# Minibinder variants against a Vagococcus coleopterorum DUF1033 family protein

Target sequence: MYQLQLFIKGIKIVLISEVMTMYQVVTMHGENEPWWFFEDWRDDILTEDSYDDFQVALKAFEKALVNTHTQLPEIKGKDNFLIACWDPQELRYCDDCDEDVQLYHGILLLKDGKKINADGKEAEEAMYYRQKTKCCKRRD

Starting binder sequence: QRAFRRFFGRNNRFRRLPAKYQRFLFNLARMLYAARNNPEEMEEVMELLMDMMEEVAPEYREAFMEMFEEMFEEVMAEAQ

The two are predicted to dock like this:
Amino acid sequence: MYQLQLFIKGIKIVLISEVMTMYQVVTMHGENEPWWFFEDWRDDILTEDSYDDFQVALKAFEKALVNTHTQLPEIKGKDNFLIACWDPQELRYCDDCDEDVQLYHGILLLKDGKKINADGKEAEEAMYYRQKTKCCKRRD
Amino acid sequence: QRAFRRFFGRNNRFRRLPAKYQRFLFNLARMLYAARNNPEEMEEVMELLMDMMEEVAPEYREAFMEMFEEMFEEVMAEAQ
């Protein structure tokens, strides 16, 4: 968001250019679930597509999720629109840990490059995907 | 960063943790060091720690927190 300051007839006028909200559908592949957002998390991004409409982005997110889950039997969701799918047999050796670690395929729907704080129209859809991807954990 | 790898590699309590928790602590150390002089970033690191604790299996939580506390002291000492 940028502000311009203009003076007209001795009156200060502030012009604010609104930045259009953009959504991103991101797919990832790496050693971490997508919801940790570690310092170098973008290094694991496979694809990133941007949309200016939430419903269009949501449909793209769902398509990516279905395509990924069809190939990968395990699934877990966290927060709003952060999904991990994996195959228990897809492992990578971790030199620092001296053992194999699980690889994850992440599917994310982001708002302006950040985790969505679900309010308004986004809240109902966020609850749907949290319920659809909540697996064997008990809620407290 | 190289000191973190040596610290973690020689610590028996750290080596007893599952690989996933070892990687959590390593990533926390990197983020903590980056945030050492910024209270807002430090608060974000602490919130991340709390989220991680929910994922850490109960039998490892005490060890995980003890390792984090020792790591925190190391990071803050080196930042001075």
């Amino acid at each position: 968001m940028y502000q311009l300051q203009l003076f007209i007839k001795g009156i200060k006028i502030v012009l604010i250019s609104e930045v259009m909200t953009m959504y991103q559908v991101v797919t990832m592949h790496g050693e971490n679930e997508p919801w940790w957002f570690f310092e170098d998390w973008r290094d694991d991004i496979l694809t990133e597509d941007s949309y200016d409409d939430f419903q269009v982005a949501l449909k793209a997110f769902e398509k990516a999720l279905v395509n990924t889950h069809t190939q990968l039997p395990e699934i877990k969701g966290k927060d709003n629109f952060l999904i991990a799918c994996w195959d228990p047999q897809e492992l990578r050796y971790c030199d620092d840990c001296d053992e194999d670690v699980q690889l994850y395929h992440g599917i994310l729907l982001l708002k302006d490059g950040k985790k969505i704080n679900a309010d308004g129209k986004e809240a109902e859809e966020a609850m749907y995907y949290r319920q659809k991807t909540k697996c064997c954990k008990r809620r407290d | 960063q190289r000191a973190f790898r040596r610290f973690f590699g020689r610590n028996n309590r750290f080596r007893r943790l599952p690989a996933k928790y070892q990687r959590f602590l390593f990533n926390l150390a990197r983020m903590l060091y980056a945030a050492r002089n910024n209270p807002e970033e430090m608060e974000e690191v602490m919130e991340l720690l709390m989220d991680m604790m929910e994922e850490v299996a109960p039998e490892y939580r005490e060890a995980f927190m003890e390792m984090f506390e020792e790591m925190f002291e190391e990071v803050m000492a080196e930042a001075q």

Every structure and binding effect described here was computed, not measured.

## 1. R23L+F24Y

The R23L+F24Y variant was expected to bind more tightly than the starting design and became the current lead. Both substitutions lay in binder helix 3. L23 gave up the arginine's hydrogen bonds to target E31 and N32 but still rested against C97 and V101. F24 had touched target W36 and F38, whereas Y24 lay against W36 and E33 and hydrogen-bonded to the latter. Tyrosine plausibly suited a spot where aromatic and acidic surfaces meet, though neither substitution was tested alone.

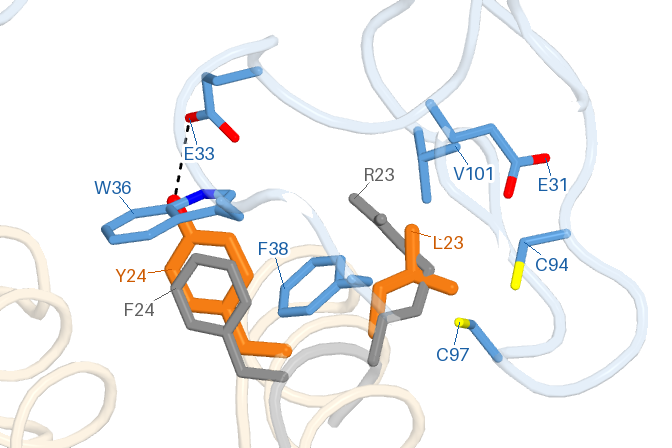
R23L+F24Y near target E33, W36, C97 and V101, with old side chains in gray, new ones in orange and target residues in blue. In every panel, a dashed line is a polar contact in that particular model; the text counts only contacts that most of the models share.

## 2. K20H+Y24M+N27W+L48V

With K20H+Y24M+N27W+L48V, the binder appeared in the predictions to bind far less tightly than the current lead. No reliable complex emerged. In the lead, helix 3 residues K20 and Y24 engaged target E33, N27 touched target F38, and L48 in helix 4 covered target W36 and F38. Losing both polar links to E33 while reshaping the aromatic contacts may have been too disruptive.

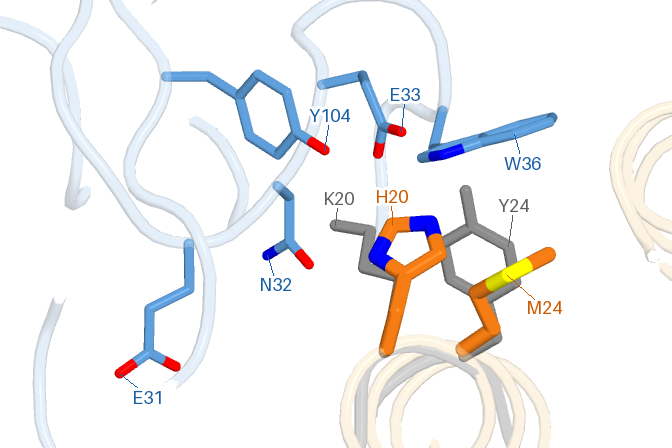
Y24M and K20H laid onto the earlier design's pose, near target E31, E33 and W36.

## 3. K20Q+L48G

Introducing K20Q+L48G was predicted to weaken binding greatly. Q20 traded the salt bridge with target E33 for a hydrogen bond to the backbone of target E31. G48, lacking a side chain, only grazed target W36 and no longer reached F38. Lost charge pairing and lost hydrophobic cover could both have mattered, and glycine also tends to destabilize helices.

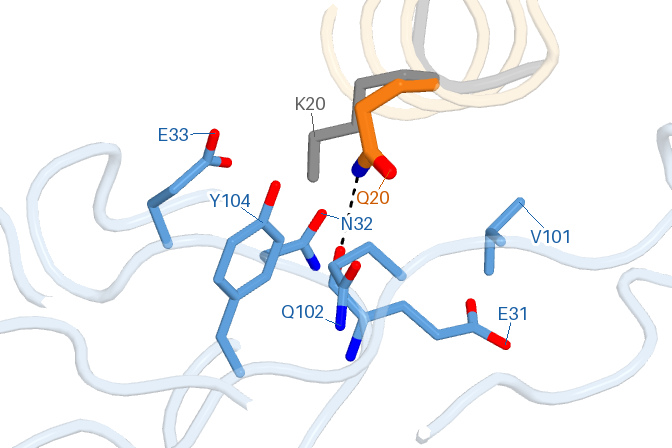
K20Q near target E31, N32 and E33.

## 4. L23S+E55D

Predictions suggested that L23S+E55D might well bind less tightly than the current lead. The small, polar S23 lost leucine's contacts with target C97 and V101 and only brushed N32. In helix 4, the shorter D55 kept target W36 and the salt bridge to K76, but lost K78 and sat near the like-charged E33. Poorer packing and charge repulsion were both plausible causes.

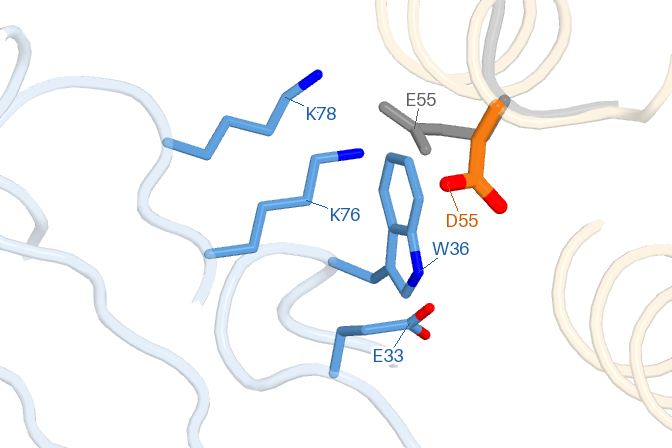
E55D among target E33, W36, K76 and K78.

## 5. K20V+M52W

In simulations, K20V+M52W was predicted to bind far less favorably than the current lead. The binder found no dependable placement. Valine could not reproduce the salt bridge from K20 to target E33, and tryptophan may have been too bulky where M52, in helix 4, had fitted against target W36 and F38.

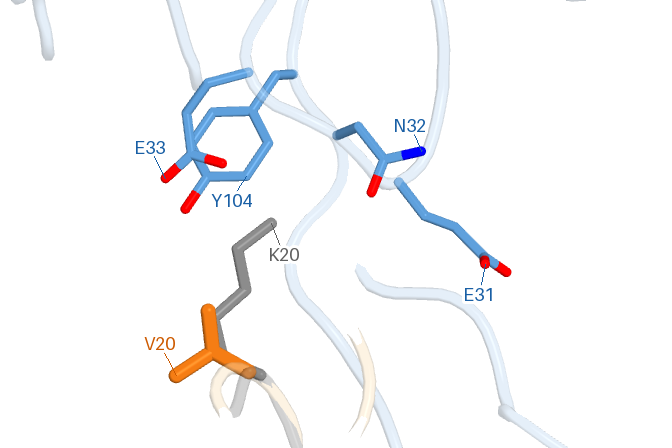
K20V laid onto the earlier design's pose, near target E31, E33 and Y104.

## 6. K20R+M52I

The K20R+M52I variant was expected to bind more tightly and replaced the current lead. R20 kept the salt bridge to target E33, added hydrogen bonds to the backbones of target E31 and Q102, and lay against Y104. Arginine's broad, flat guanidinium group can serve several partners at once, which may explain the gain. I52 preserved methionine's contacts with target W36 and F38, and its own contribution was not isolated.

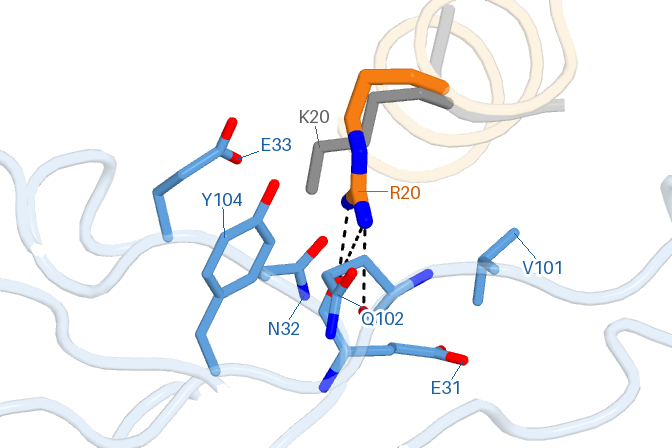
K20R among target E31, E33, Q102 and Y104.

## 7. R30E+M31E

With R30E+M31E, the modelled binder appeared to bind much less tightly than the current lead. Its position on the target became uncertain. In helix 3, R30 had paired with target D40, and M31 had rested on target F38 and E39. Two new carboxylates facing this acidic loop would probably have been repelled.

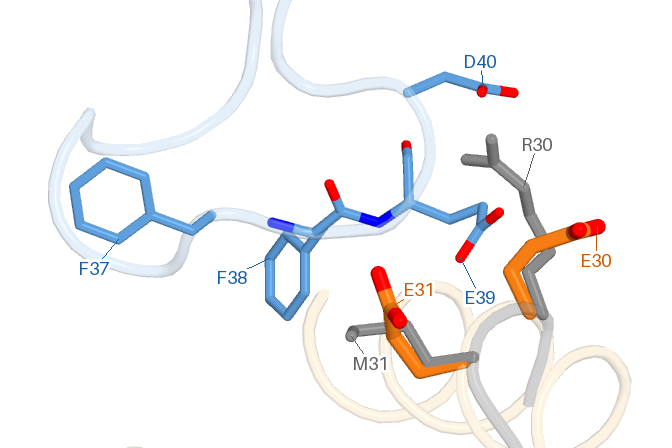
M31E and R30E laid onto the earlier design's pose, near target F38, E39 and D40.

## 8. L23E+F26Q

Introducing L23E+F26Q was predicted to weaken binding sharply. No trustworthy arrangement was obtained. In the current lead, L23 touched target E31, while F26, also in helix 3, lay on target D96 and C97. The substitutions removed two hydrophobic side chains and probably brought a negative charge up to an already acidic surface.

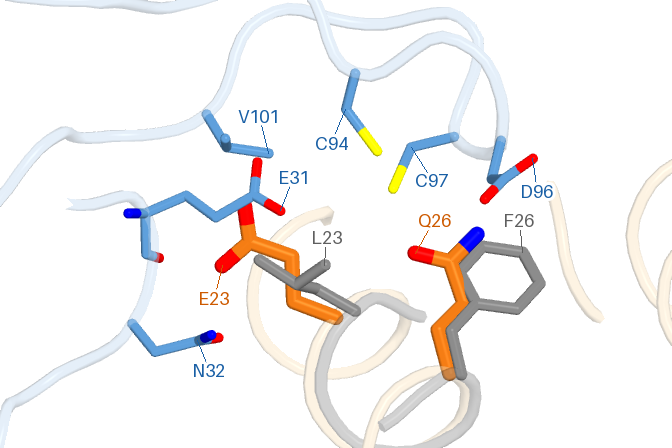
L23E+F26Q laid onto the earlier design's pose, near target E31, D96 and C97.

## 9. G9K+Q22R+M31Y+L49F

The G9K+Q22R+M31Y+L49F variant was predicted to bind more tightly and was carried forward as the current lead. In helix 1, where G9 had made no lasting contact, K9 formed a salt bridge with target D98 and hydrogen bonds to the D95 and D96 backbones. In helix 3, Q22 had simply touched target C97, whereas R22 hydrogen-bonded to its backbone and paired with E99.

Y31 kept methionine's contacts with target F38 and E39, and position 49 in helix 4 had no consistent target contact before or after. Elsewhere, binder Y24 gained a hydrogen bond to target W36. Adding positive charge along the acidic stretch was a likely benefit, but the four effects could not be separated.

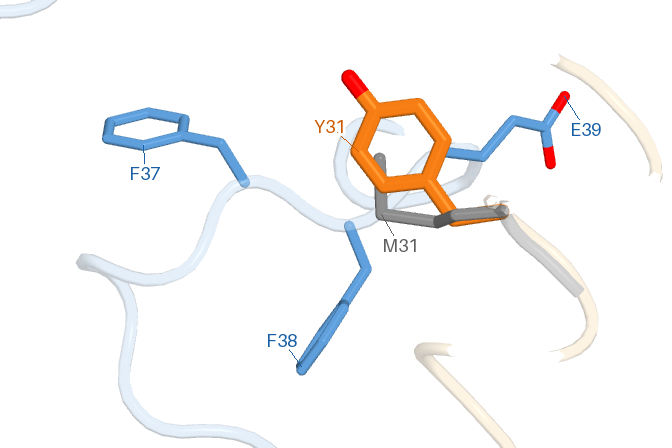
M31Y beside target F37, F38 and E39.

## 10. R30H+D51E

In simulations, R30H+D51E was predicted to bind about as favorably as the current lead, which was retained. H30 lost the salt bridge that R30 by then made with target D96, suggesting that this pair was dispensable. In helix 4, position 51 only skimmed target W36 and K115 with either acidic side chain.

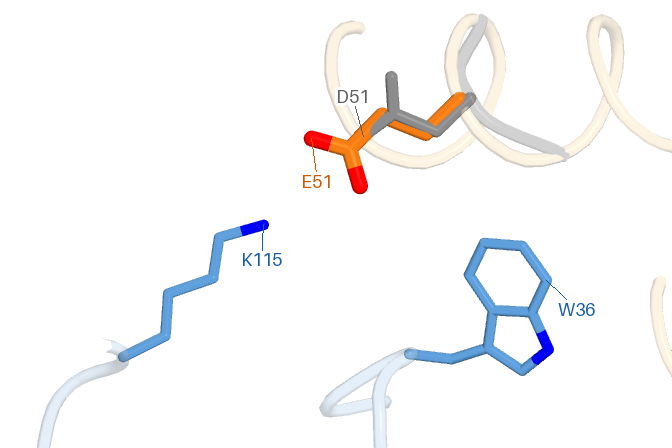
D51E near target W36 and K115.

## 11. R5Y+R22H

The R5Y+R22H variant was expected to bind more weakly than the current lead. In helix 1, Y5 replaced a salt bridge to target D96 with packing on that residue and a hydrogen bond to the D95 backbone. H22 touched target C97 but lost both the hydrogen bond to it and the salt bridge to E99. Binder K9 also lost its hydrogen bonds to the target backbone. Largely neutral rings seemed poor replacements for cations beside these acids.

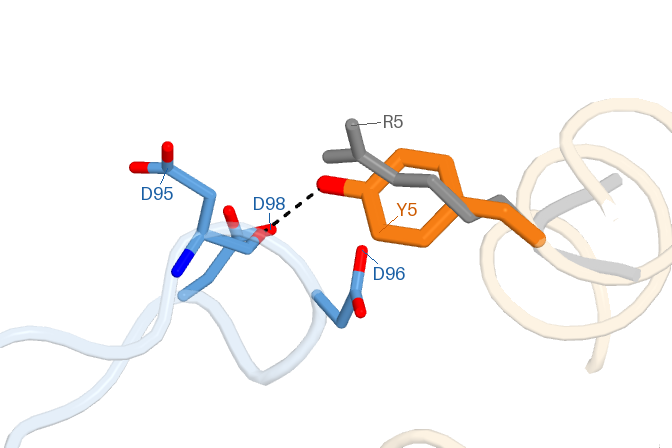
R5Y near target D95, D96 and D98.

## 12. N27V+L28N+D51I+I52W

With N27V+L28N+D51I+I52W, predicted binding appeared far weaker than for the current lead. The complex could not be modelled with confidence. N27 had hydrogen-bonded to target N32, which valine's side chain cannot do. Binder N27, its helix 3 neighbor L28, and I52 had all pressed against target F38, while D51 was peripheral. As in variant 5, W52 may have crowded the target's aromatic rings, but it again came with other substitutions.

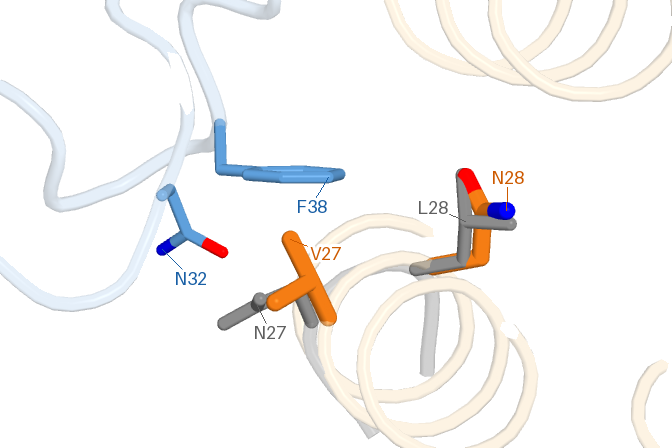
N27V and L28N laid onto the earlier design's pose, near target N32 and F38.

## 13. E40R+E55D

Introducing E40R+E55D was predicted to leave binding about the same, and the current lead stayed. Binder position 40, in helix 4, made no persistent target contact with either charge. D55 kept target W36 and the salt bridge to K78 while losing the one to K76. A single lysine partner apparently sufficed here.

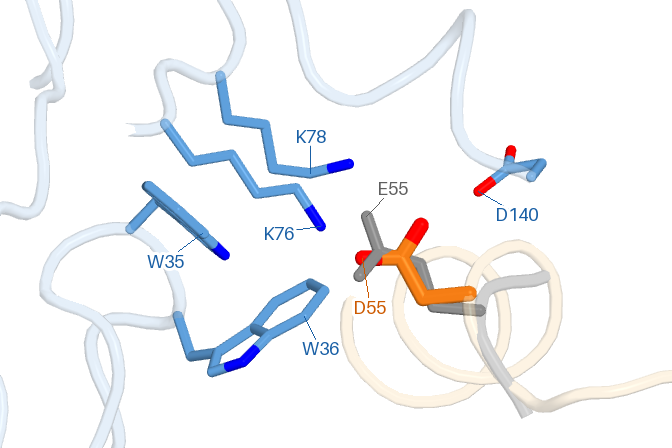
E55D near target W36, K76 and K78.

## 14. R30K+E55D

Predictions suggested that R30K+E55D might well bind as tightly as the current lead, which again stayed. K30 lost the salt bridge to target D96 and made only glancing contact with target D40. D55 once more held target W36 and K78 but not K76. Both positions seemed to tolerate substitutions that preserved their charge.

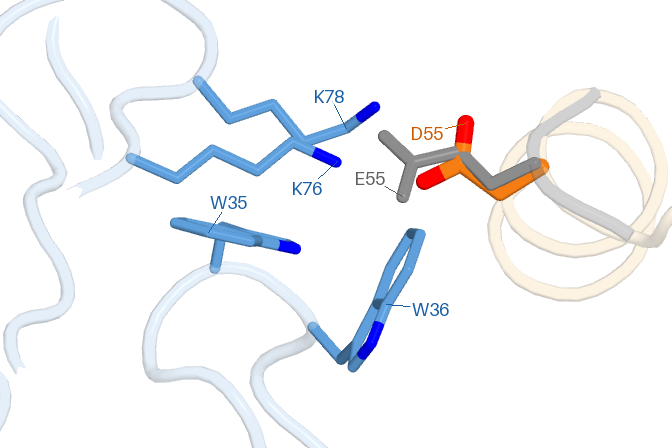
E55D beside target W35, W36, K76 and K78.

## 15. R20Q+Y24Q+Y31M+E55D

In simulations, R20Q+Y24Q+Y31M+E55D was predicted to bind less favorably than the current lead. Q20 reduced arginine's network with target E31, E33, Q102 and Y104 to a hydrogen bond with E33. Q24 lost tyrosine's packing and hydrogen bonds with target E33 and W36, touching F38 instead, while M31 kept target F38 and E39.

D55 retained target W36 and K76, lost K78 and approached the like-charged E33. Since E55D had been tolerated in variants 13 and 14, the losses at positions 20 and 24 were the likelier cause, though this placement of D55 may have contributed.

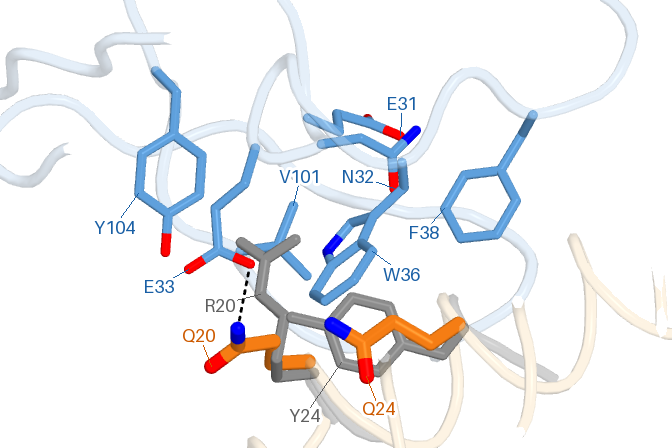
R20Q and Y24Q near target E31, E33, W36, F38 and Y104.

## 16. R20M+N27L

The R20M+N27L variant was expected to bind much more weakly than the current lead. It yielded no credible binding geometry. Methionine offered length without the charge and hydrogen-bond donors that R20 presented to target E31, E33 and Q102. Leucine likewise could not replace the hydrogen bond from N27 to target N32. Nonpolar bulk seemed insufficient along this polar loop.

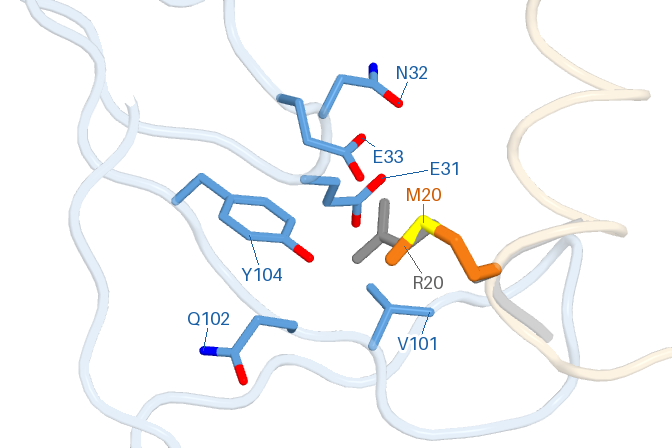
R20M laid onto the earlier design's pose, near target E31, E33, Q102 and Y104.

## 17. R5E+L23F+F26M+A34L

With R5E+L23F+F26M+A34L, the modelled binder appeared to bind far less tightly than the current lead. E5 turned the salt bridge with target D96 into an encounter between like charges. F23 added target N32 and C94 to leucine's contacts with E31 and C97. M26 still touched target D96, and L34 in helix 3 touched target E39 as alanine had.

Elsewhere, binder K9 and N27 lost hydrogen bonds to the target. Repulsion at position 5 was a plausible cause, and the larger F23 may also have displaced nearby contacts.

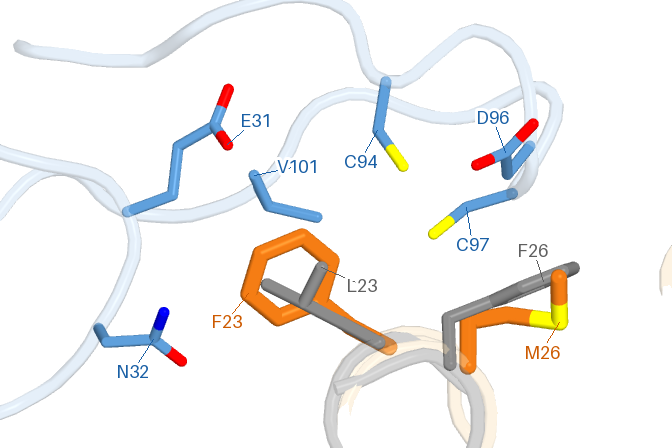
L23F and F26M near target E31, N32, C94, D96 and C97.

## 18. R22I+L23F+F26T+L28R

Introducing R22I+L23F+F26T+L28R was predicted to weaken binding severely. No convincing complex formed. Isoleucine could not supply the polar links from R22 to target C97 and E99, and threonine offered less surface than F26 had laid on target D96. F23 added bulk where leucine had met target E31 and C97, while R28 put a charge where leucine had touched target F38. Any of these could have contributed.

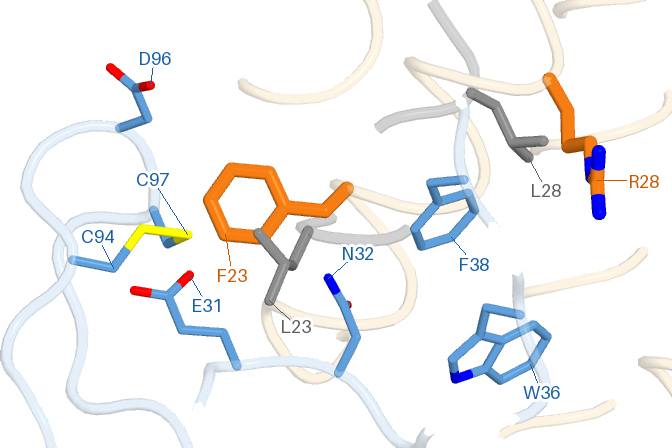
L23F and L28R near target E31, N32, F38 and C97.

## Final design

Variant 9 was the best overall and was predicted to bind far better than the starting design. It carried G9K+K20R+Q22R+R23L+F24Y+M31Y+L49F+M52I, and its interface was modelled with confidence.

Final binder sequence: QRAFRRFFKRNNRFRRLPARYRLYLFNLARYLYAARNNPEEMEEVMELFMDIMEEVAPEYREAFMEMFEEMFEEVMAEAQ

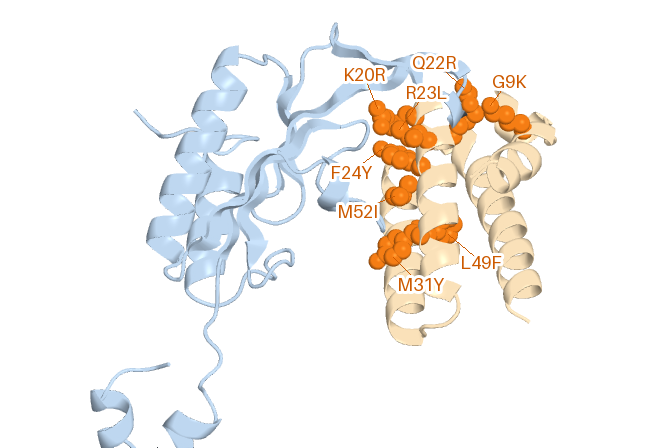
The final complex, with the target in pale blue, the binder in pale orange and side chains differing from the start as orange spheres.

## What the predictions favored

Most of this evidence came from combined substitutions, so individual roles remained inferences. The predictions favored positive charge facing the target's acids: binder R5, K9 and R22 along target D95 to E99, and R20 at target E33, where it also reached backbone groups and Y104. Binder Y24 and N27 combined packing with hydrogen bonds to the target's N32, E33 and W36.

Target W36 and F38 were best served by medium-sized hydrophobic side chains at binder positions 28, 48 and 52, with tyrosine or methionine at 31. Leucine suited position 23 and phenylalanine position 26, near target D96 and C97. At binder position 55, either acid could pair with a target lysine, though only glutamate reached both K76 and K78. Binder positions 30, 40 and 51 tolerated some change.

The predictions disfavored variants that removed the positive charge at binder position 20 or 22, or placed acids at 5, 23, 30 or 31. Variants with serine or phenylalanine at 23, smaller side chains at 48, tryptophan at 52, or no hydrogen-bonding asparagine at 27 also fared poorly.